Mutations in a minibinder against Porphyromonas alpha-ribazole phosphatase

The starting design is a 72-residue minibinder that rests its first and third helices and its C-terminal tail against alpha-ribazole phosphatase from Porphyromonas. All structures and outcomes here are model predictions, untested by experiment.

Target: MPLTLLRHTQVAVPQGVCYGQMDVALRTSYTEEWAEISSRLGKGLFTKVYSSPLSRCKLLADHLSPEVIEDSRLIELNFGVWEGWTWDQIFETKEGKEWFDDYINTSTPDGESYKALVERVRDFIADLPRKDEDILIVTHAGVIRAFMHLLEGISIEEAFQTTIDYGQLITYQDINLSTFSK

Starting design: ESEPVMILRFFKKLGLREKYREFKRVVDGDDSDSDDDSDFNADIDESLGSGKLTPKELEAFLKIMNEFGMNS

Here is the predicted structure of the unmutated complex.
Amino acid sequence: MPLTLLRHTQVAVPQGVCYGQMDVALRTSYTEEWAEISSRLGKGLFTKVYSSPLSRCKLLADHLSPEVIEDSRLIELNFGVWEGWTWDQIFETKEGKEWFDDYINTSTPDGESYKALVERVRDFIADLPRKDEDILIVTHAGVIRAFMHLLEGISIEEAFQTTIDYGQLITYQDINLSTFSK
Amino acid sequence: ESEPVMILRFFKKLGLREKYREFKRVVDGDDSDSDDDSDFNADIDESLGSGKLTPKELEAFLKIMNEFGMNS
Repeated sequence: MPLTLLRHTQVAVPQGVCYGQMDVALRTSYTEEWAEISSRLGKGLFTKVYSSPLSRCKLLADHLSPEVIEDSRLIELNFGVWEGWTWDQIFETKEGKEWFDDYINTSTPDGESYKALVERVRDFIADLPRKDEDILIVTHAGVIRAFMHLLEGISIEEAFQTTIDYGQLITYQDINLSTFSK
Repeated sequence: ESEPVMILRFFKKLGLREKYREFKRVVDGDDSDSDDDSDFNADIDESLGSGKLTPKELEAFLKIMNEFGMNS
């Protein structure tokens, strides 16, 4: 069963600003970026299209398909209180330094740990149909890295070494979902 | 422990060799242009830096974090 991951296009956020679940706007270049994505996808028909509910993903997904399934498990890491802070402001706090020491296991203030994000993505994969679908998932870089970790069996650290560009596609031709419960 | 050291440790834990080297070059000064992975594999010299990030180190940090993909 083929599975395609798509990262949203560029956002209109100043350099060095932390955002995850904050619903930030797309850069005005989005029409050109969407056209390039459509060109790379060709006339392929996806039978199931899932999207993060954040507008930077949902708008792209709606452009690509007349029927989109929103799933909150596909939303980016919740940075909680740090949403909209600059990374240096975060780093200057005690809590920020603790997170930088171990971001996998440390929850952000009023947010989540990366480990918690991985577990909600695991739960989403467990609910995927097992047969006869061509699946597109429109989501975020942090979520795509969780998919890579879970589907490829690579470490979280290895998943973070891979560059995932805005508008990037990653396709798994024949994924084995038998190891996921349900 | 100094802020540059904490950031170097963060990149090292993630296995980000190029980001580590890029930031380390700023911390050491711009005369170390080598792509020598021995710095990445060695223990971090915890005496590096003077406590807080310098303006040059801060600029590099924000650029690297913007490119890292934690901002999606």

The two helices cover an aromatic patch formed by target W87, F91 and F100, with salt bridges from helix 1 to target K97 and D101. The tail reaches target H8, Y19, R56 and E76. Each variant is made from, and compared with, the best design so far, called the reference. All mutations are in the binder.

F10→N replaces a helix 1 ring that lies against target F100. Per the model, binding falls far below the reference. No reliable bound structure emerges, but a small polar amide is probably a poor partner for the target ring.

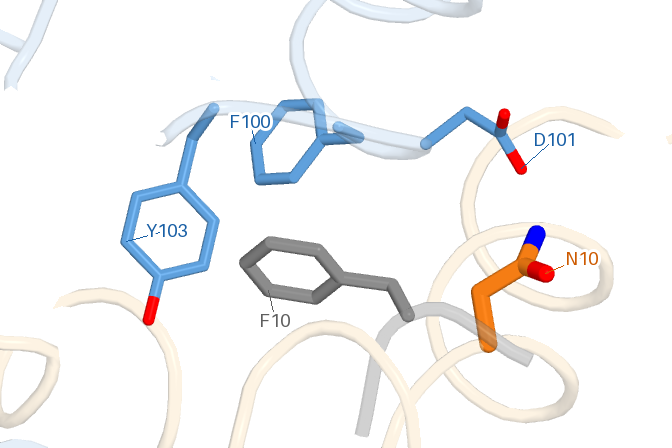
F10→N near target F100, D101 and Y103, with the old side chain gray, the new one orange and target residues blue. The close-ups each come from a single predicted structure, whose polar contacts are dashed; some don't hold up in repeat predictions, and the text doesn't count them.

E59→S alters a helix 3 residue with no consistent target contact. The mutation seems neutral for predicted binding. Serine makes no lasting contact either, which suggests that the interface does not depend on this charge.

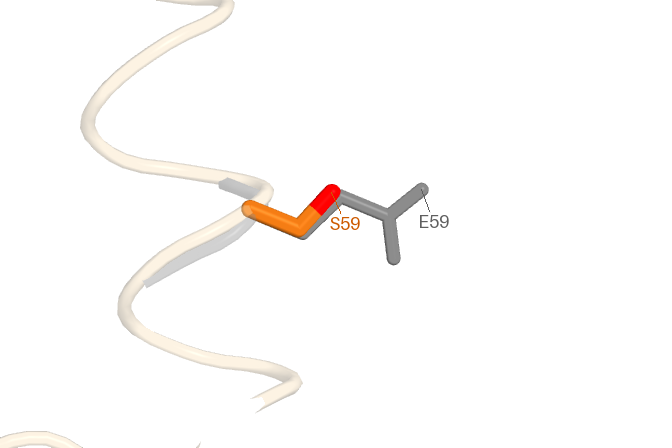
E59→S, with no target residue close enough to draw.

K13→R exchanges a helix 1 lysine that forms a salt bridge with target D101 and hydrogen bonds to its backbone. Modelled binding stays about the same. Arginine keeps the hydrogen bond without the salt bridge, so that ion pair may be dispensable.

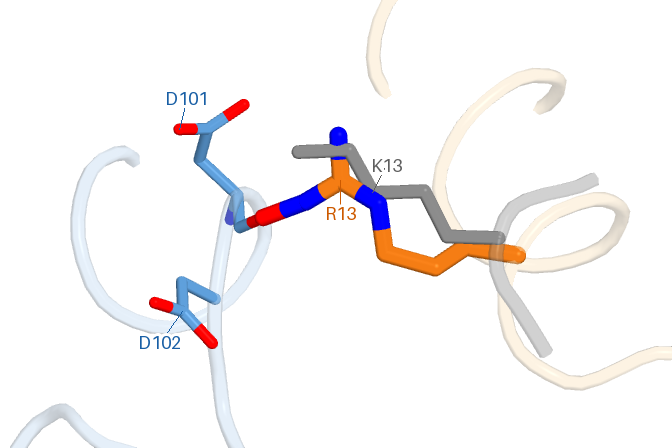
K13→R near target D101 and D102.

N66→G removes a helix 3 side chain that rests on target Q15. Predicted affinity is essentially unaltered. Glycine only grazes target Q15 and G16, while a salt bridge appears between binder K52 and target E92. Either the asparagine contributes little or shifts elsewhere offset its loss.

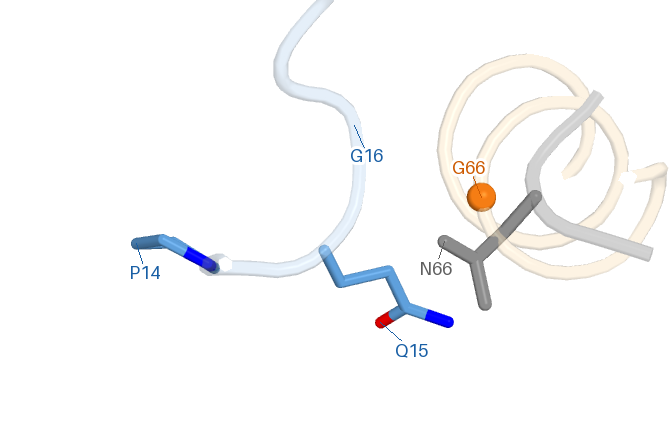
N66→G near target P14, Q15 and G16.

M6→W/F68→M changes a helix 1 contact with target F91 and K97 and a helix 3 contact with target F160. The predicted effect on binding is unfavorable. The binder cannot be placed with confidence. Tryptophan may crowd its site, but the effects of the two mutations cannot be separated.

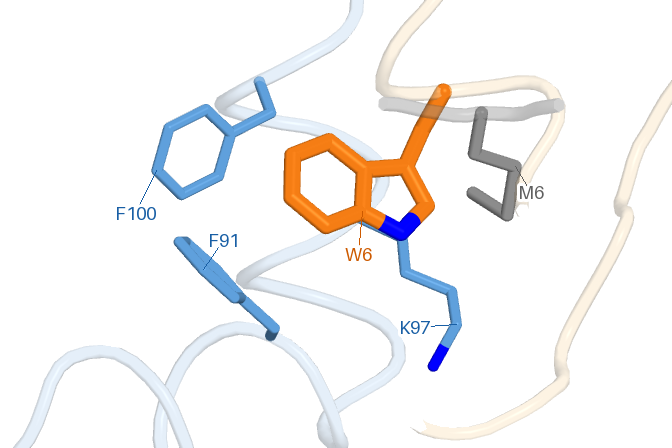
M6→W near target F91, K97 and F100.

M65→I puts a branched side chain where helix 3 meets target W87 and F100. Per the model, binding moves neither up nor down. Isoleucine retains only the W87 contact, and binder L14 gains one with target F160. A shorter hydrophobic residue apparently suffices.

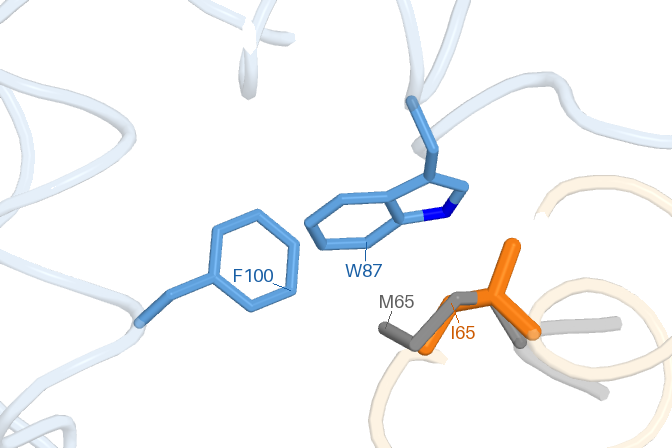
M65→I near target W87 and F100.

M65→R replaces the same methionine, against target W87 and F100, with a longer, charged residue. This appears to hurt predicted binding severely. No dependable pose results, plausibly because burying a charge among these rings costs too much in lost hydration.

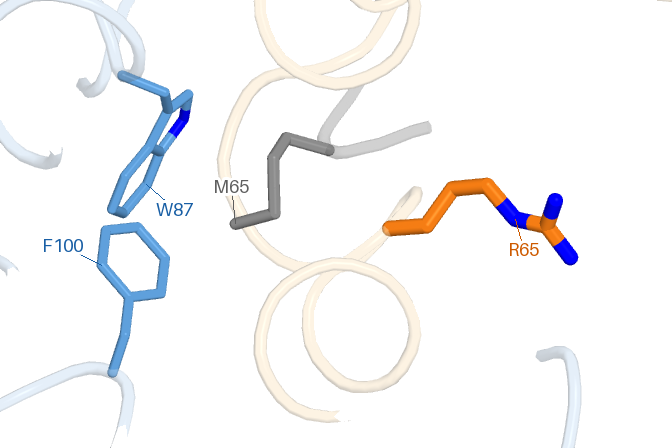
M65→R near target W87 and F100.

G15→Q adds a side chain in the loop after helix 1, where glycine just brushes target Q161. Binding is expected to deteriorate sharply. The complex is left undefined, and so slight a contact does not explain the loss. The turn may need backbone angles that glycine adopts most easily.

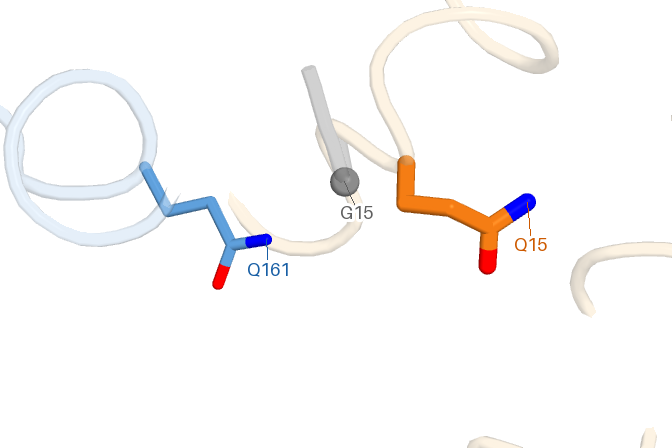
G15→Q near target Q161.

L14→Y enlarges the residue at the end of helix 1 that leans on target Y103. Computed affinity remains level. Tyrosine also reaches target I104 and E157, while binder S72 loses its backbone hydrogen bond to target H8, so gains and losses may cancel.

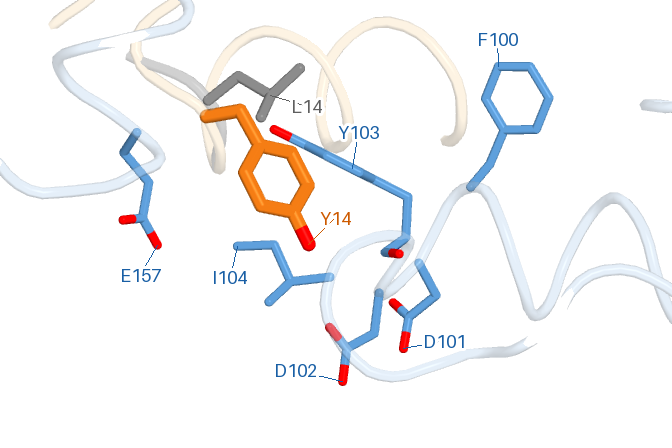
L14→Y with nearby target residues including Y103, I104 and E157.

F10→W/N66→D, still on the starting design, changes the residues touching target F100 and Q15, respectively. The prediction for binding is favorable, and this variant becomes the reference. Both contacts persist, and W10 and D66 add hydrogen bonds to the backbone of target F100 and G16, respectively. These may outweigh the changes at binder E3, which loses its salt bridge to target K97 and nears the like-charged target E92. This variant alone cannot credit either mutation.

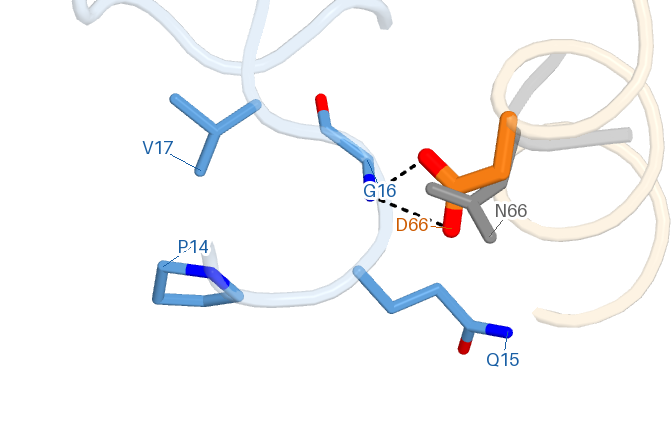
N66→D near target P14, Q15, G16 and V17.

L14→P replaces the leucine resting on target Y103. Per the model, binding drops steeply. No convincing complex forms. Since tyrosine is tolerated here, the likely cause is that proline, with its constrained ring and missing amide hydrogen, distorts the end of helix 1.

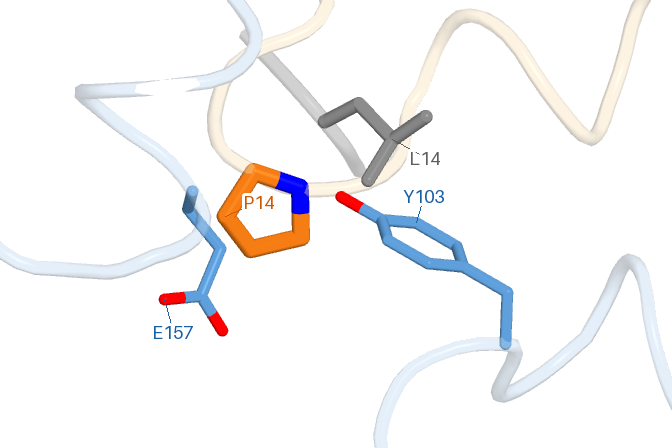
L14→P near target Y103 and E157.

M70→V shortens a tail residue that, in the reference, contacts target W99, Y103 and F160. Modelled binding seems indifferent to it. Valine trades target Y103 for F79 and keeps the other two, suggesting that this aromatic pocket can be filled in several ways.

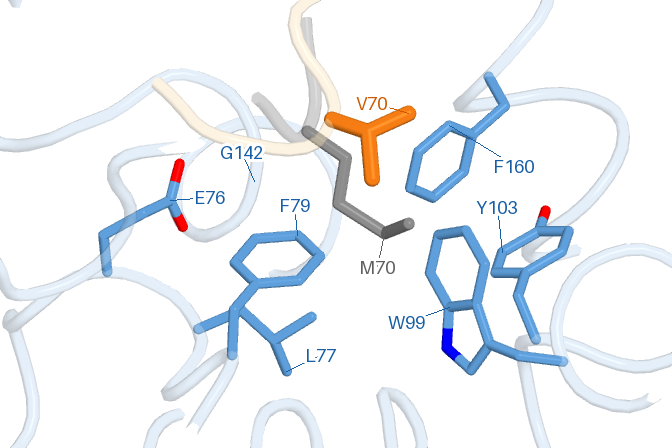
M70→V with nearby target residues including F79, W99, Y103 and F160.

E3→D/M70→F changes that same methionine and a helix 1 glutamate that touches target F91 near E92. Binding is predicted to persist largely unchanged. Aspartate keeps both neighbors, including the like charge, while phenylalanine adds target F79 and W87 to the methionine's partners. The wider contact brings no evident gain, though the two mutations could offset each other.

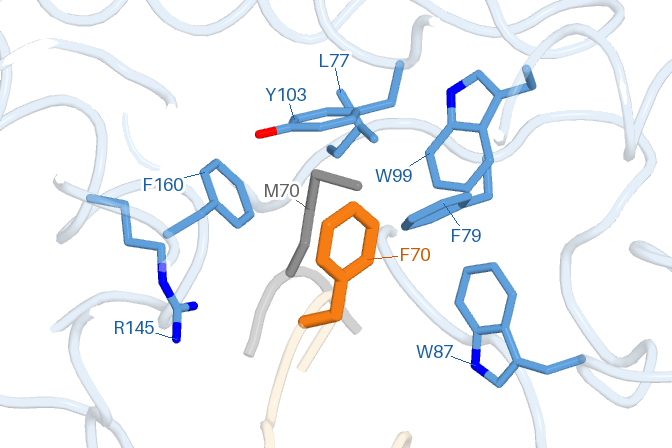
M70→F with nearby target residues including F79, W87, W99, Y103 and F160.

L58→I shifts the branch point of a helix 3 residue lying against target D88. Predicted affinity improves, and I58 joins W10 and D66 in the reference. Isoleucine has the same partner. Elsewhere, binder E3 regains its salt bridge to target K97, and binder S72 loses a backbone hydrogen bond to target R56. A subtle reseating is possible, but the local contacts do not explain the gain.

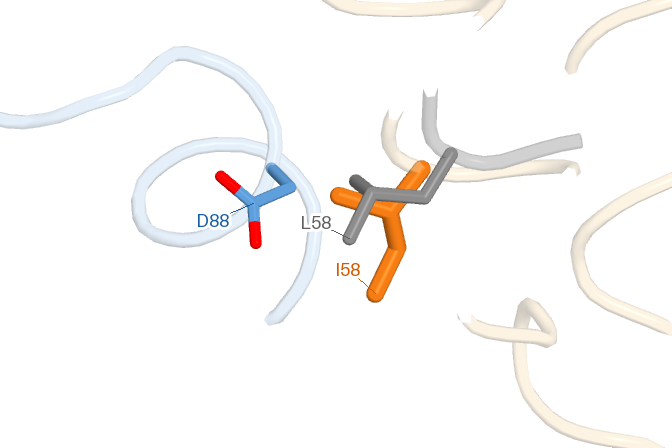
L58→I near target D88.

M65→Y puts a ring in place of the methionine against target W87 and F100. The computed effect on binding is unfavorable. Tyrosine keeps both partners and adds target W99, but binder M6 loses target F91 and binder M70 loses target W87. The rigid, bulky ring may disturb neighboring packing in a way that isoleucine does not.

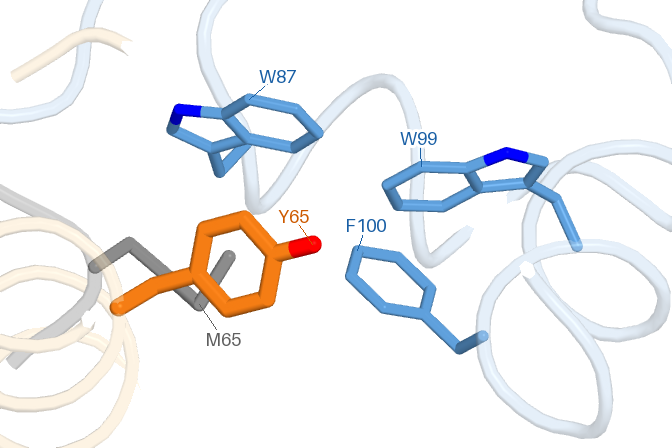
M65→Y near target W87, W99 and F100.

F68→I replaces a helix 3 residue whose ring meets target F160 and whose backbone hydrogen bonds to target R145. Per the model, binding moves upward, and I68 is carried into the reference. The hydrogen bond remains and the F160 contact disappears. No new contact accounts for the gain, although a smaller side chain may fit more easily.

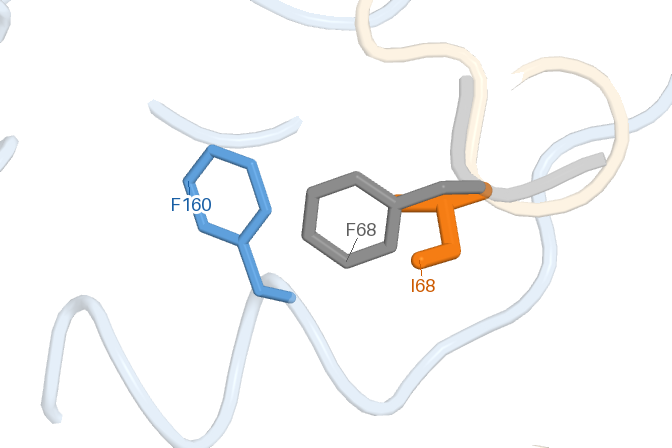
F68→I near target F160.

W10→F restores the original residue where tryptophan lies on target F100 and hydrogen bonds to its backbone. The reversal seems neutral for predicted binding, and the reference keeps W10. Phenylalanine lacks the hydrogen bond but touches target F100 and Y103. Among other shifts, binder L14 and L16 lose target Q161, and L14 gains target F160. Either ring apparently serves, which hints that D66 drove the earlier paired gain, though the background now differs.

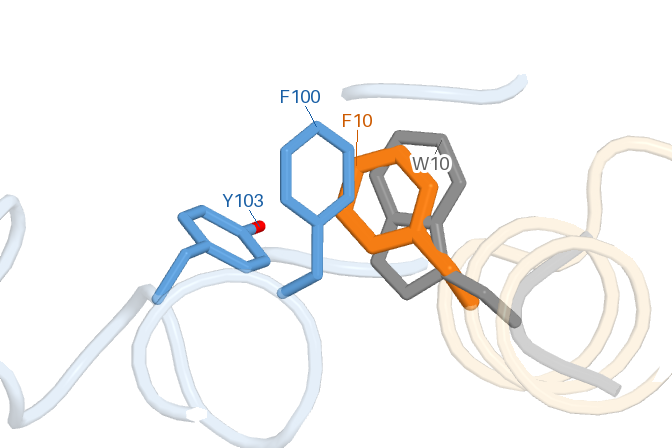
W10→F near target F100 and Y103.

The best design overall is F10→W/L58→I/N66→D/F68→I. It has a confidently modelled interface and is predicted to bind far better than the start.

Final design: ESEPVMILRWFKKLGLREKYREFKRVVDGDDSDSDDDSDFNADIDESLGSGKLTPKEIEAFLKIMDEIGMNS

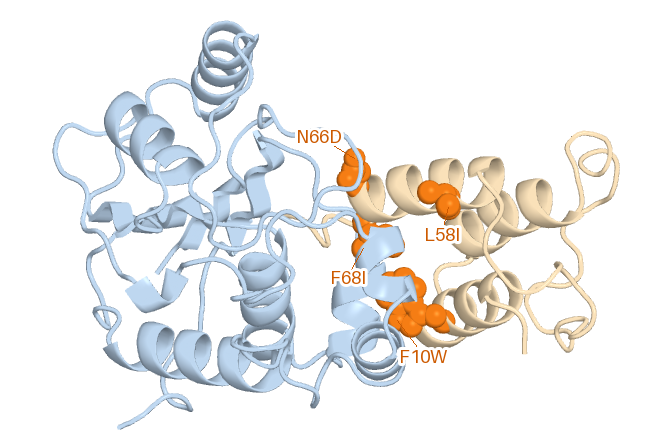
The final complex, with the target pale blue, the binder pale orange and side chains that differ from the start as orange spheres.

The predictions favor a binder that covers target W87, F91 and F100 with hydrophobic side chains. Binder position 10 suits an aromatic ring, and position 65 suits methionine or isoleucine. Binder M6, I7, F61 and L62 complete this surface, although none is varied alone. Isoleucine is preferred over leucine at 58 and over phenylalanine at 68, while position 70 accepts hydrophobic residues of several sizes. Around this core, the favored design hydrogen bonds to the target backbone through binder K13, D66 and N71, and pairs binder E3 with target K97.

The predictions argue against a small polar residue at binder position 10, arginine or tyrosine at 65, proline at 14 and glutamine in place of glycine at 15. They give no reason to enlarge a side chain merely to touch more of the target.